User: The target is the LytR/AlgR family response regulator transcription factor from Spirosomataceae.
Target sequence: MKTNSSKCCSRSLSLSKAKGFVHLGGRLHENPENISLLKADINYTHIYFTDGSHKLVATTLGILEKRLPKNFFRVNRSTVVSLKNIRPSENEDQIFGEKGGAIRISRRRKEAFKMQYQKFKQA
Starting binder sequence: EPPFFNESDPAYILFYQIYQEFKRSGSEESYKEALEDMKDAPPEDKEKFKALFEEYIKEYRNQ

Computed backbone of the complex, before any changes:
């Protein structure tokens, strides 16, 4: 199996204890800088990486959300985004993921999202 | 060798990923950890996952 990073491939099942890595489930540990988006599917979570690859874990989105650093934000019941990897939309009710289509922001989370995204942009 | 042409069934997708890791590493560690993570998954999904892994590990070892 080949990853698309140069020799700096940080995504490996055997790199469980690297500084700053997040446990995603099973033996999967990952540098959160490589995570673009997480999407819930019942009790599973689809994890989309910045290199375009994707993995599924049986760890729930709610559990993973607690392990992720503060630059991740839950925009609705099923989706957590990396604030580094989204693009604004003309429609205030949505954003675009790095390689995906529109991602809806739930009504109850829209104000919190705006605040956190502005803080992120100013940092 | 399990086929992978259907990406809609999470239990099968997870099984496929875990089985490929088993083939590469020779270790059942990822399988055991996935089973633990599935304690909250639908019971029928967990049983499907187990049945698939057991079926293909036997097939793999008989080659």
């Amino acid at each position: 199996m080949k990853t698309n990073s140069s020799k700096c491939c940080s995504r490996s099942l055997s790199l469980s204890k690297a500084k700053g890595f997040v446990h995603l489930g099973g033996r999967l540990h990952e540098n959160p800088e490589n995570i673009s988006l997480l999407k819930a599917d019942i009790n599973y979570t689809h994890i989309y990486f910045t290199d375009g690859s994707h993995k599924l874990v049986a760890t729930t989105l709610g559990i993973l959300e607690k392990r992720l650093p503060k630059n991740f934000f839950r925009v609705n019941r099923s989706t957590v985004v990396s604030l580094k990897n989204i693009r604004p939309s003309e429609n205030e009710d949505q954003i675009f993921g790095e390689k995906g289509g529109a991602i809806r922001i739930s009504r109850r989370r829209k104000e919190a999202f705006k605040m956190q995204y502005q803080k992120f942009k100013q940092a | 060798e399990p086929p992978f042409f259907n990406e809609s069934d999470p239990a099968y997708i997870l099984f496929y990923q875990i089985y490929q890791e088993f083939k590469r590493s020779g270790s059942e560690e990822s399988y055991k950890e996935a089973l633990e993570d599935m304690k909250d998954a639908p019971p029928e999904d967990k049983e499907k996952f187990k049945a698939l892994f057991e079926e293909y590990i036997k097939e793999y070892r008989n080659q």
The structures and the binding effects discussed here all come from a computer model, and none has been measured. Trial 1 makes one swap in the binder's helix 2, E29Q. What did Glu29 touch, and what follows?

Model: The model can't place the starting binder reliably, so no contact can be assigned to Glu29. With glutamine there, predicted binding is essentially unchanged, and the starting design remains the reference, meaning the best design so far. In the new model, the binder's Gln29 lies against the target's Arg27. Glutamine is polar but uncharged, so it can sit beside an arginine without forming a salt bridge. That may be why little is gained, though there is no dependable earlier pose to compare.

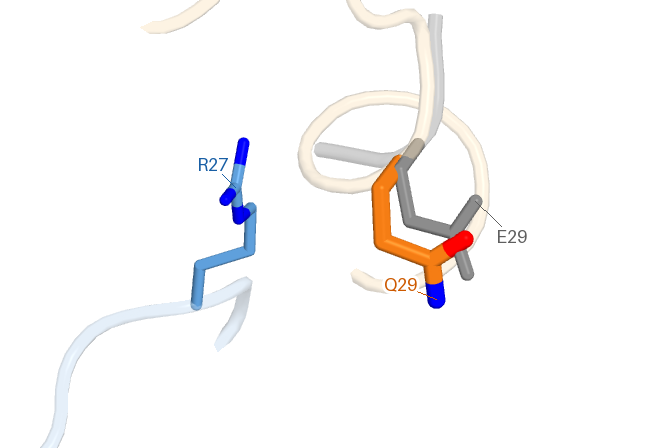
E29Q in close-up, with the old side chain gray, the new one orange and the target's Arg27 blue. Only one of the repeated predictions is pictured each time, with dashes for its possible hydrogen bonds; some don't hold up in repeat predictions, and the text doesn't count them.

User: Trial 2 goes back to Glu29 and makes three swaps: Q17L and R24L in helix 1, and D37R in helix 2. What changes?

Model: The old contacts of Gln17, Arg24 and Asp37 are unknown, again for want of a reliable pose. The triple variant ranks lower than the reference and is dropped. Its own placement is just as uncertain, so the contacts can't explain the drop, and nothing shows which of the three swaps matters.

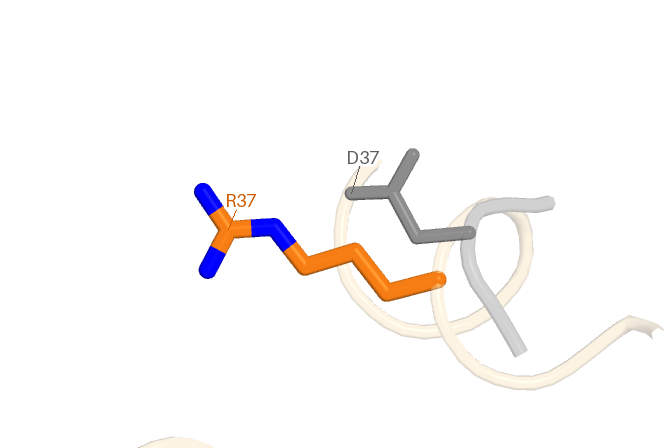
D37R in close-up, with the old binder laid onto the new pose and no target residue near enough to be drawn.

User: Trial 3 is a single swap early in helix 1, A11F. It trades a very small side chain for a large aromatic one. How does it do?

Model: Ala11 has no dependable contacts to report in the reference. The phenylalanine variant is a poorer predicted binder, so alanine stays. As this is the only swap, the lower ranking belongs to it, but the model still finds no trustworthy placement and the cause stays open.

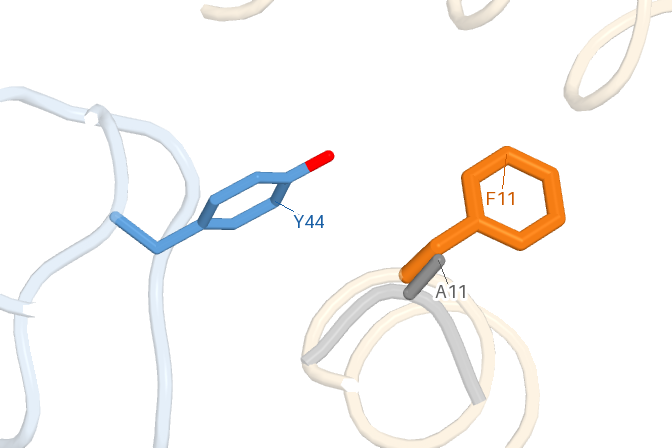
A11F in close-up, with the target's Tyr44 drawn.

User: Trial 4 tries the same position with a different residue, A11P. Does proline behave differently?

Model: The starting point is the same, an alanine with no assignable contacts. This time the variant scores above the reference and replaces it, so Pro11 is carried forward. The binder's Pro11 makes a slight contact with the target's Tyr44. A compact, nonpolar ring may suit an aromatic neighbor, but so light a touch probably isn't the whole explanation.

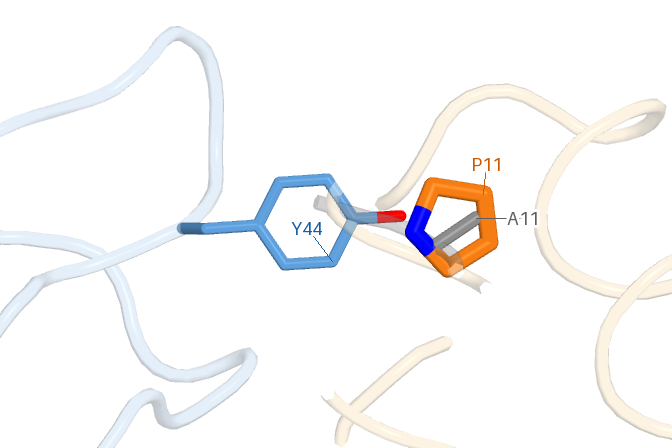
A11P in close-up, beside the target's Tyr44.

User: Trial 5 builds on Pro11 with three swaps: I13K and I18L in helix 1, and F49L in helix 3. What were those residues doing?

Model: In the reference, the binder's Ile13 rests against the target's Leu56, while Ile18 and Phe49 have no lasting contact with the target. With all three swaps, predicted affinity is higher, and the variant becomes the reference.

The binder also settles differently on the target. Lys13 forms a salt bridge with the target's Asp41, Leu49 grazes Tyr44, and Leu18 still touches nothing. Pro10 now sits against Asp41 and Ile42, and Pro11 is pressed more firmly to Tyr44. In exchange, Glu29 and Glu33 give up contacts around Gly26 and Arg27. The likeliest help is lysine's positive charge meeting aspartate's negative one, but the three swaps weren't tested apart.

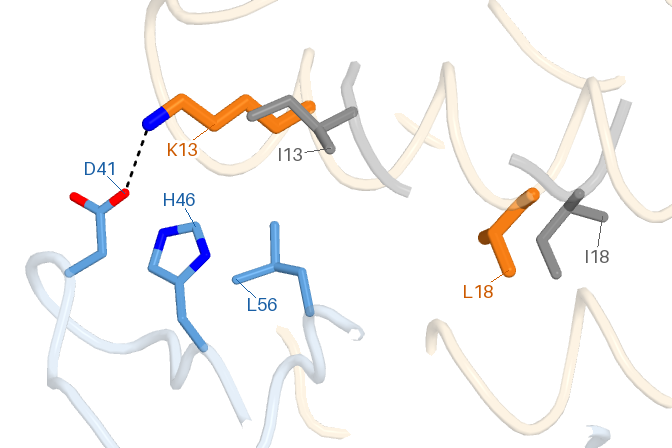
I13K and I18L in close-up, with the old binder laid onto the new pose near the target's Asp41, His46 and Leu56.

User: Trial 6 also changes three residues: L14R in helix 1, and E33R and E36M in helix 2. Where do the originals sit?

Model: All three are at the interface. The binder's Leu14 packs against the target's Tyr44 and Leu56, Glu33 lies along Arg27, and Glu36 touches Gly26 and Arg27. Replacing them together leaves predicted binding greatly reduced, and the reference stands. The model no longer finds a reliable pose. One plausible reason is charge: Arg14 brings it to a largely nonpolar spot, and Arg33 would face another arginine. The trial can't divide the blame.

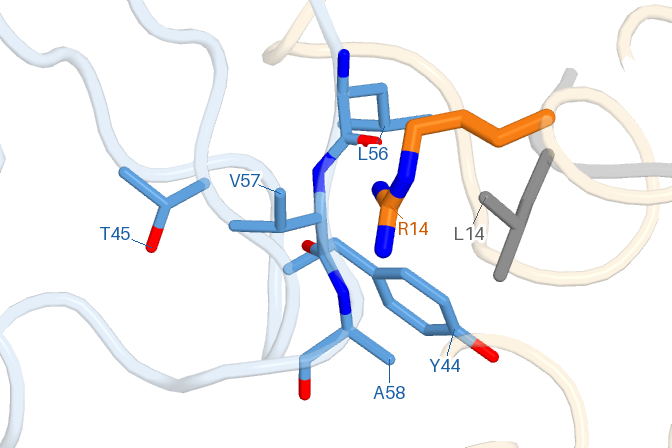
L14R in close-up, with the variant laid onto the earlier design's pose near the target's Tyr44 and Leu56.

User: Trial 7 pairs P10V, at the start of helix 1, with L49E in helix 3. What does each residue touch beforehand?

Model: The binder's Pro10 packs against the target's Asp41, Ile42 and Tyr44, whereas Leu49 only brushes Tyr44. The double variant scores far below the reference and is set aside. No dependable contacts remain for Val10 or Glu49. Glutamate puts a charge where a nonpolar side chain had been, which may hurt, but the loss of proline could matter as much.

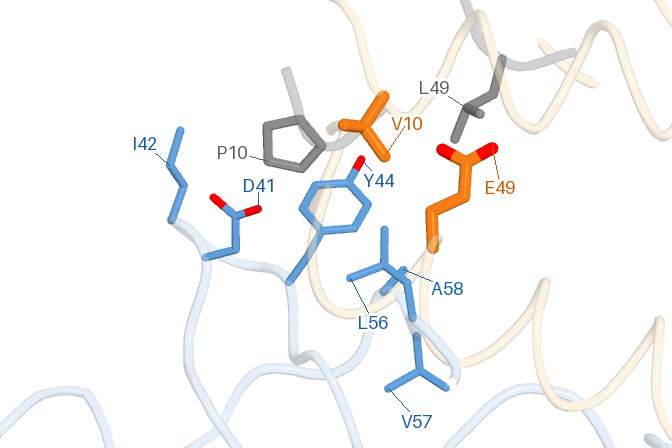
P10V and L49E in close-up, with the variant laid onto the earlier design's pose near the target's Asp41, Ile42 and Tyr44.

User: Trial 8 changes two charged residues in helix 1, with K13A and E21R. Are both in use?

Model: Yes. The binder's Lys13 has its salt bridge with the target's Asp41, and Glu21 has one with Lys55. The variant ranks lower, so both originals stay.

Ala13 now only skims Leu56, and Arg21 comes lightly up to the target's Arg27. Pro10 loses Asp41 and Ile42, Pro11 loses Tyr44, and Asp37 picks up a contact with Gly26. Giving up two salt bridges at once is a reasonable explanation, though their separate shares are unknown.

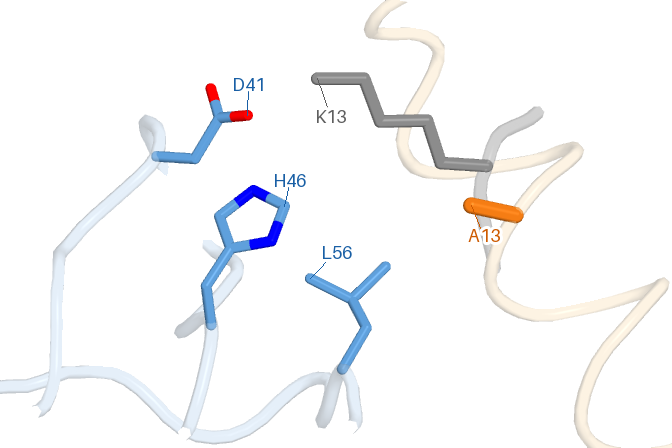
K13A in close-up, with the target's Asp41, His46 and Leu56.

User: Trial 9 combines Q17F in helix 1 with A41T in a loop. What would be replaced?

Model: The binder's Gln17 packs against the target's Lys55 and Leu56, and its side chain hydrogen-bonds to the backbone of Leu56. Ala41 makes only faint contact with Tyr44 and Ala58. With both replaced, predicted affinity is much lower, and the reference is kept. The complex can't be placed with confidence. Phenylalanine's side chain can't form the hydrogen bond that glutamine's does, which may contribute, but A41T came along with it.

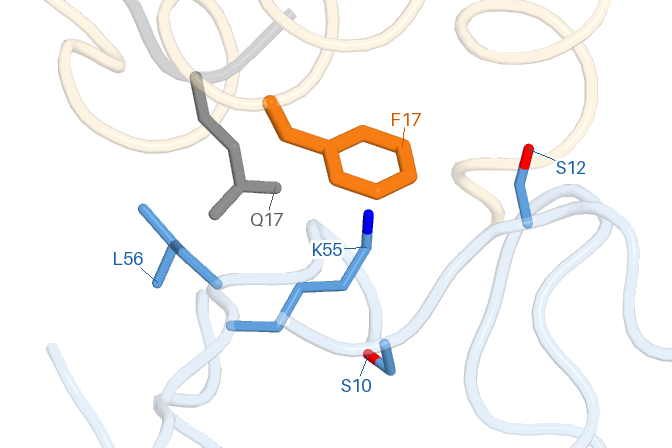
Q17F in close-up, with the variant laid onto the earlier design's pose near the target's Lys55 and Leu56.

User: Trial 10 swaps Y16R in helix 1 and E44N in helix 3. Do these face the target?

Model: Neither Tyr16 nor Glu44 has a lasting contact with it. Even so, the pair is a better predicted binder than the reference, and both swaps are carried forward. Arg16 and Asn44 don't reach the target either, so the contacts leave the gain unexplained.

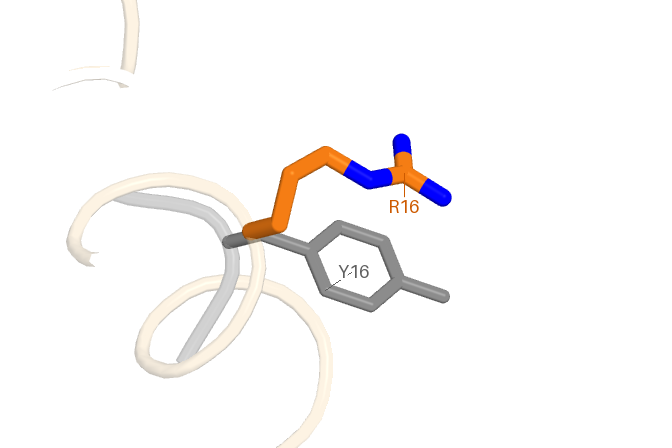
Y16R in close-up, with no target residue near enough to be drawn.

User: Trial 11 returns to Gln17 with Q17E, and adds E33S in helix 2. What is at stake?

Model: The binder's Gln17 still has its packing on the target's Lys55 and Leu56 and its hydrogen bond to Leu56's backbone. Glu33 packs on Arg27 and forms a salt bridge with it. The double swap ranks far lower, so neither change is kept.

Several contacts survive. Glu17 keeps the hydrogen bond and its packing on Leu56, but not the contact with Lys55. Ser33 still touches and hydrogen-bonds to Arg27. Serine has no charge to offer arginine, so the lost salt bridge may count, yet the surviving contacts don't fully explain so large a fall.

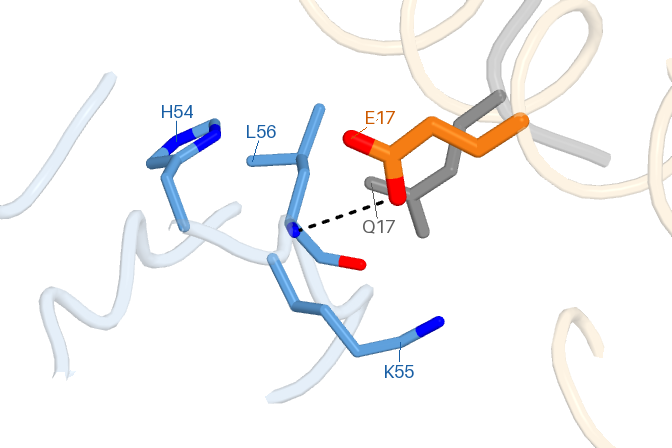
Q17E in close-up, with the target's His54, Lys55 and Leu56.

User: Trial 12 takes P10K from helix 1 with E33R from helix 2. What do those positions hold now?

Model: The binder's Pro10 is packed against the target's Asp41, Ile42 and Tyr44, and Glu33 has its salt bridge with Arg27. After the double swap, predicted binding is far weaker, and the reference remains. No reliable pose is found. Arg33 would set positive against positive at Arg27, a likely problem, while the part played by Lys10 can't be separated.

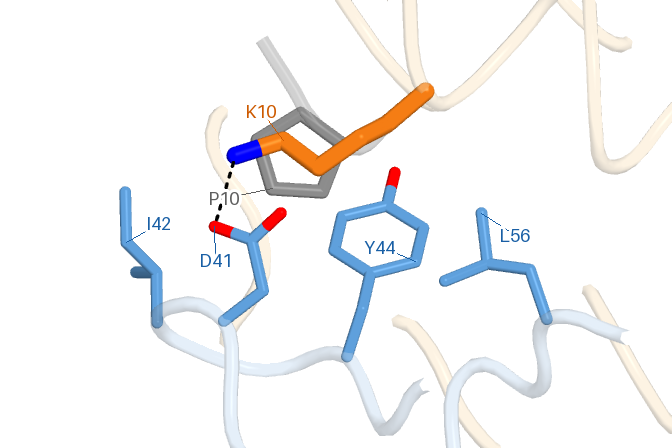
P10K in close-up, with the target's Asp41, Ile42, Tyr44 and Leu56.

User: Trial 13 is milder on paper, with E36Q in helix 2 and A41I in the loop. What do they replace?

Model: The binder's Glu36 packs against the target's Arg27, and Ala41 lightly touches Tyr44 and Ala58. The variant scores well below the reference and goes no further. Its placement is uncertain. Glutamine resembles glutamate in size but lacks the negative charge that suits arginine; isoleucine is bulkier than alanine. Either could be at fault.

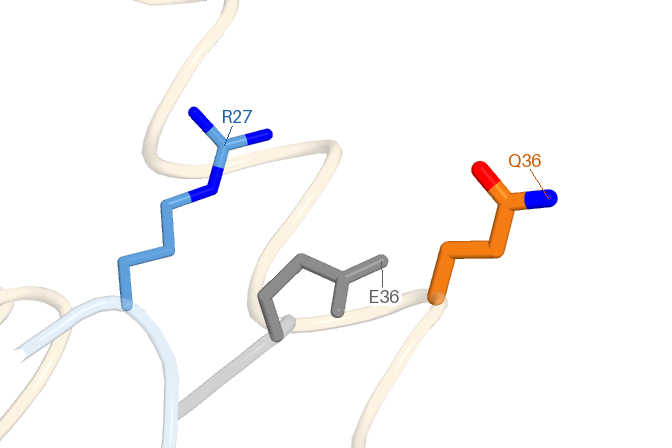
E36Q in close-up, with the variant laid onto the earlier design's pose near the target's Arg27.

User: Trial 14 makes three swaps: Q17R and E21K in helix 1, and A41D in the loop. What are the existing contacts?

Model: The binder's Gln17 holds the target's Lys55 and Leu56, Glu21 has its salt bridge with Lys55, and Ala41 sits lightly by Tyr44 and Ala58. Together the swaps make a much poorer predicted binder, and all three are dropped. The pose is unreliable again. Arg17 and Lys21 would both bring positive charge toward Lys55, which probably repels, though Asp41 in the binder may add to the trouble.

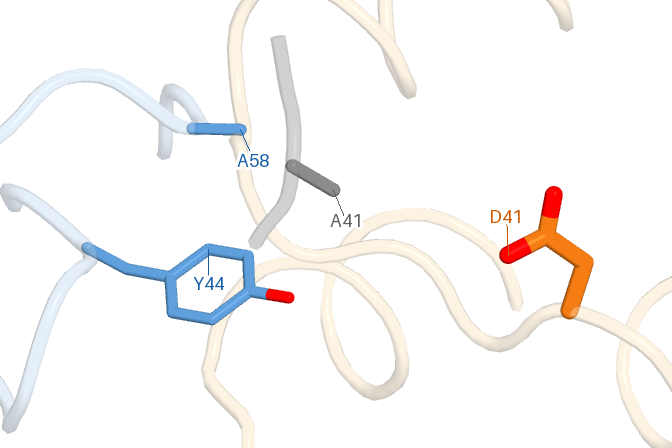
A41D in close-up, with the variant laid onto the earlier design's pose near the target's Tyr44 and Ala58.

User: Trial 15 swaps E1Q in the loop at the start of the chain and E29K in helix 2. Do those residues touch the target?

Model: Not in any lasting way in the reference. With both swaps, the design ranks higher and becomes the new reference, carrying Gln1 and Lys29. Neither new residue contacts the target, but the binder's unchanged Asp37 now packs against Arg27 and forms a salt bridge with it. Those opposite charges could account for the gain. How the swaps bring this about isn't visible in the contacts.

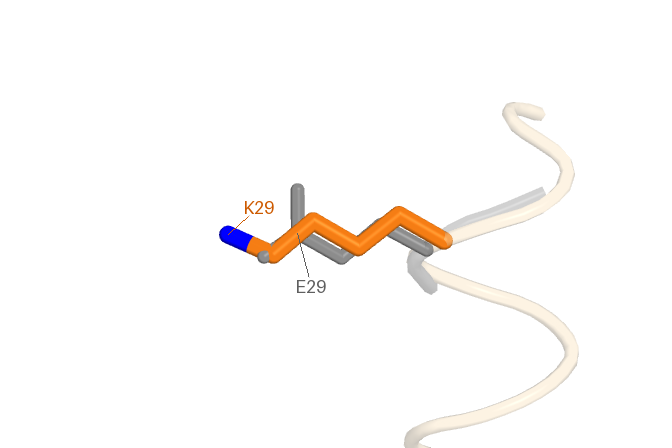
E29K in close-up, with no target residue near enough to be drawn.

User: Trial 16 tests K13R in helix 1 alongside E36Y in helix 2. What do they start from?

Model: The binder's Lys13 has its salt bridge with the target's Asp41, and Glu36 packs on Arg27. Predicted affinity falls a long way, and the reference is retained. The binder shifts, and neither Arg13 nor Tyr36 finds a stable contact. Pro10 loses Ile42, and Gln17 loses its packing on Lys55 and Leu56. Arginine keeps lysine's positive charge, so charge alone isn't enough at position 13. Tyrosine, however, removes a negative charge near Arg27, which may contribute.

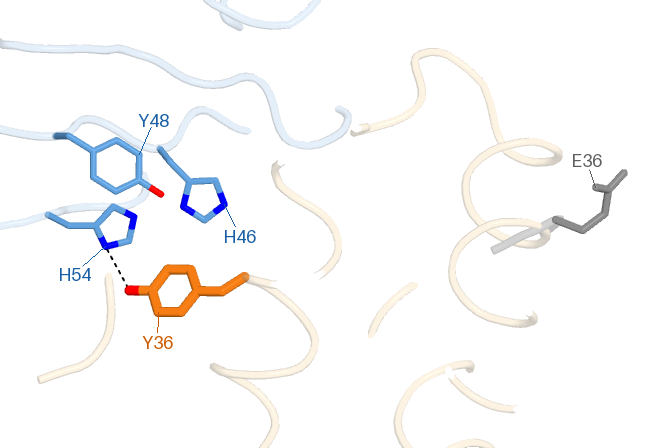
E36Y in close-up, with the old binder laid onto the new pose near the target's His46, Tyr48 and His54.

User: Which design comes out on top, and how does it hold the target?

Model: The design from trial 15, which is predicted to bind far better than the starting one.
Best design sequence: QPPFFNESDPPYKLFRQLYQEFKRSGSEKSYKEALEDMKDAPPNDKEKLKALFEEYIKEYRNQ
Its modelled pose is a confident one. Beyond the contacts already described, the binder's Asp40 hydrogen-bonds through its side chain to the backbone of the target's Gly26, Asp45 hydrogen-bonds to Tyr44, and Pro42 packs on Tyr44.

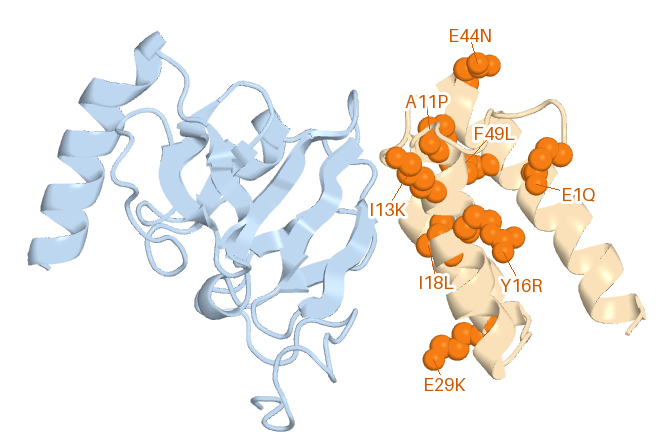
The whole complex, with the target pale blue, the binder pale orange and the side chains that differ from the start shown as orange spheres.

User: So what does this target want from a binder?

Model: The predictions favor three kinds of contact.

Around the target's Tyr44 and Leu56, they favor compact, nonpolar side chains: Pro10, Pro11 and Leu14. Position 11 gives the clearest lesson, since proline and phenylalanine were each tried alone there, and only proline helped. Valine or lysine at 10 and arginine at 14 all went with large losses, but always alongside other swaps.

Along the strands, they favor matched polar partners: Lys13 for Asp41, Glu21 for Lys55, and Gln17 for Leu56's backbone. No replacement for these three ranked higher, though none was tested alone. Even arginine for lysine at 13 went with a loss.

Near Arg27, they favor negative charge, from Glu33, Glu36 and Asp37. Avoid putting positive charge there, and be wary of neutral stand-ins at 33 and 36, although companion swaps blur each case. Small Ala41 is also best left alone, since threonine, isoleucine and aspartate all appeared in variants that fell far.

Finally, residues away from the interface can still matter. The swaps at 16 and 44, and those at 1 and 29, came with predicted gains without touching the target, for reasons the contacts don't settle.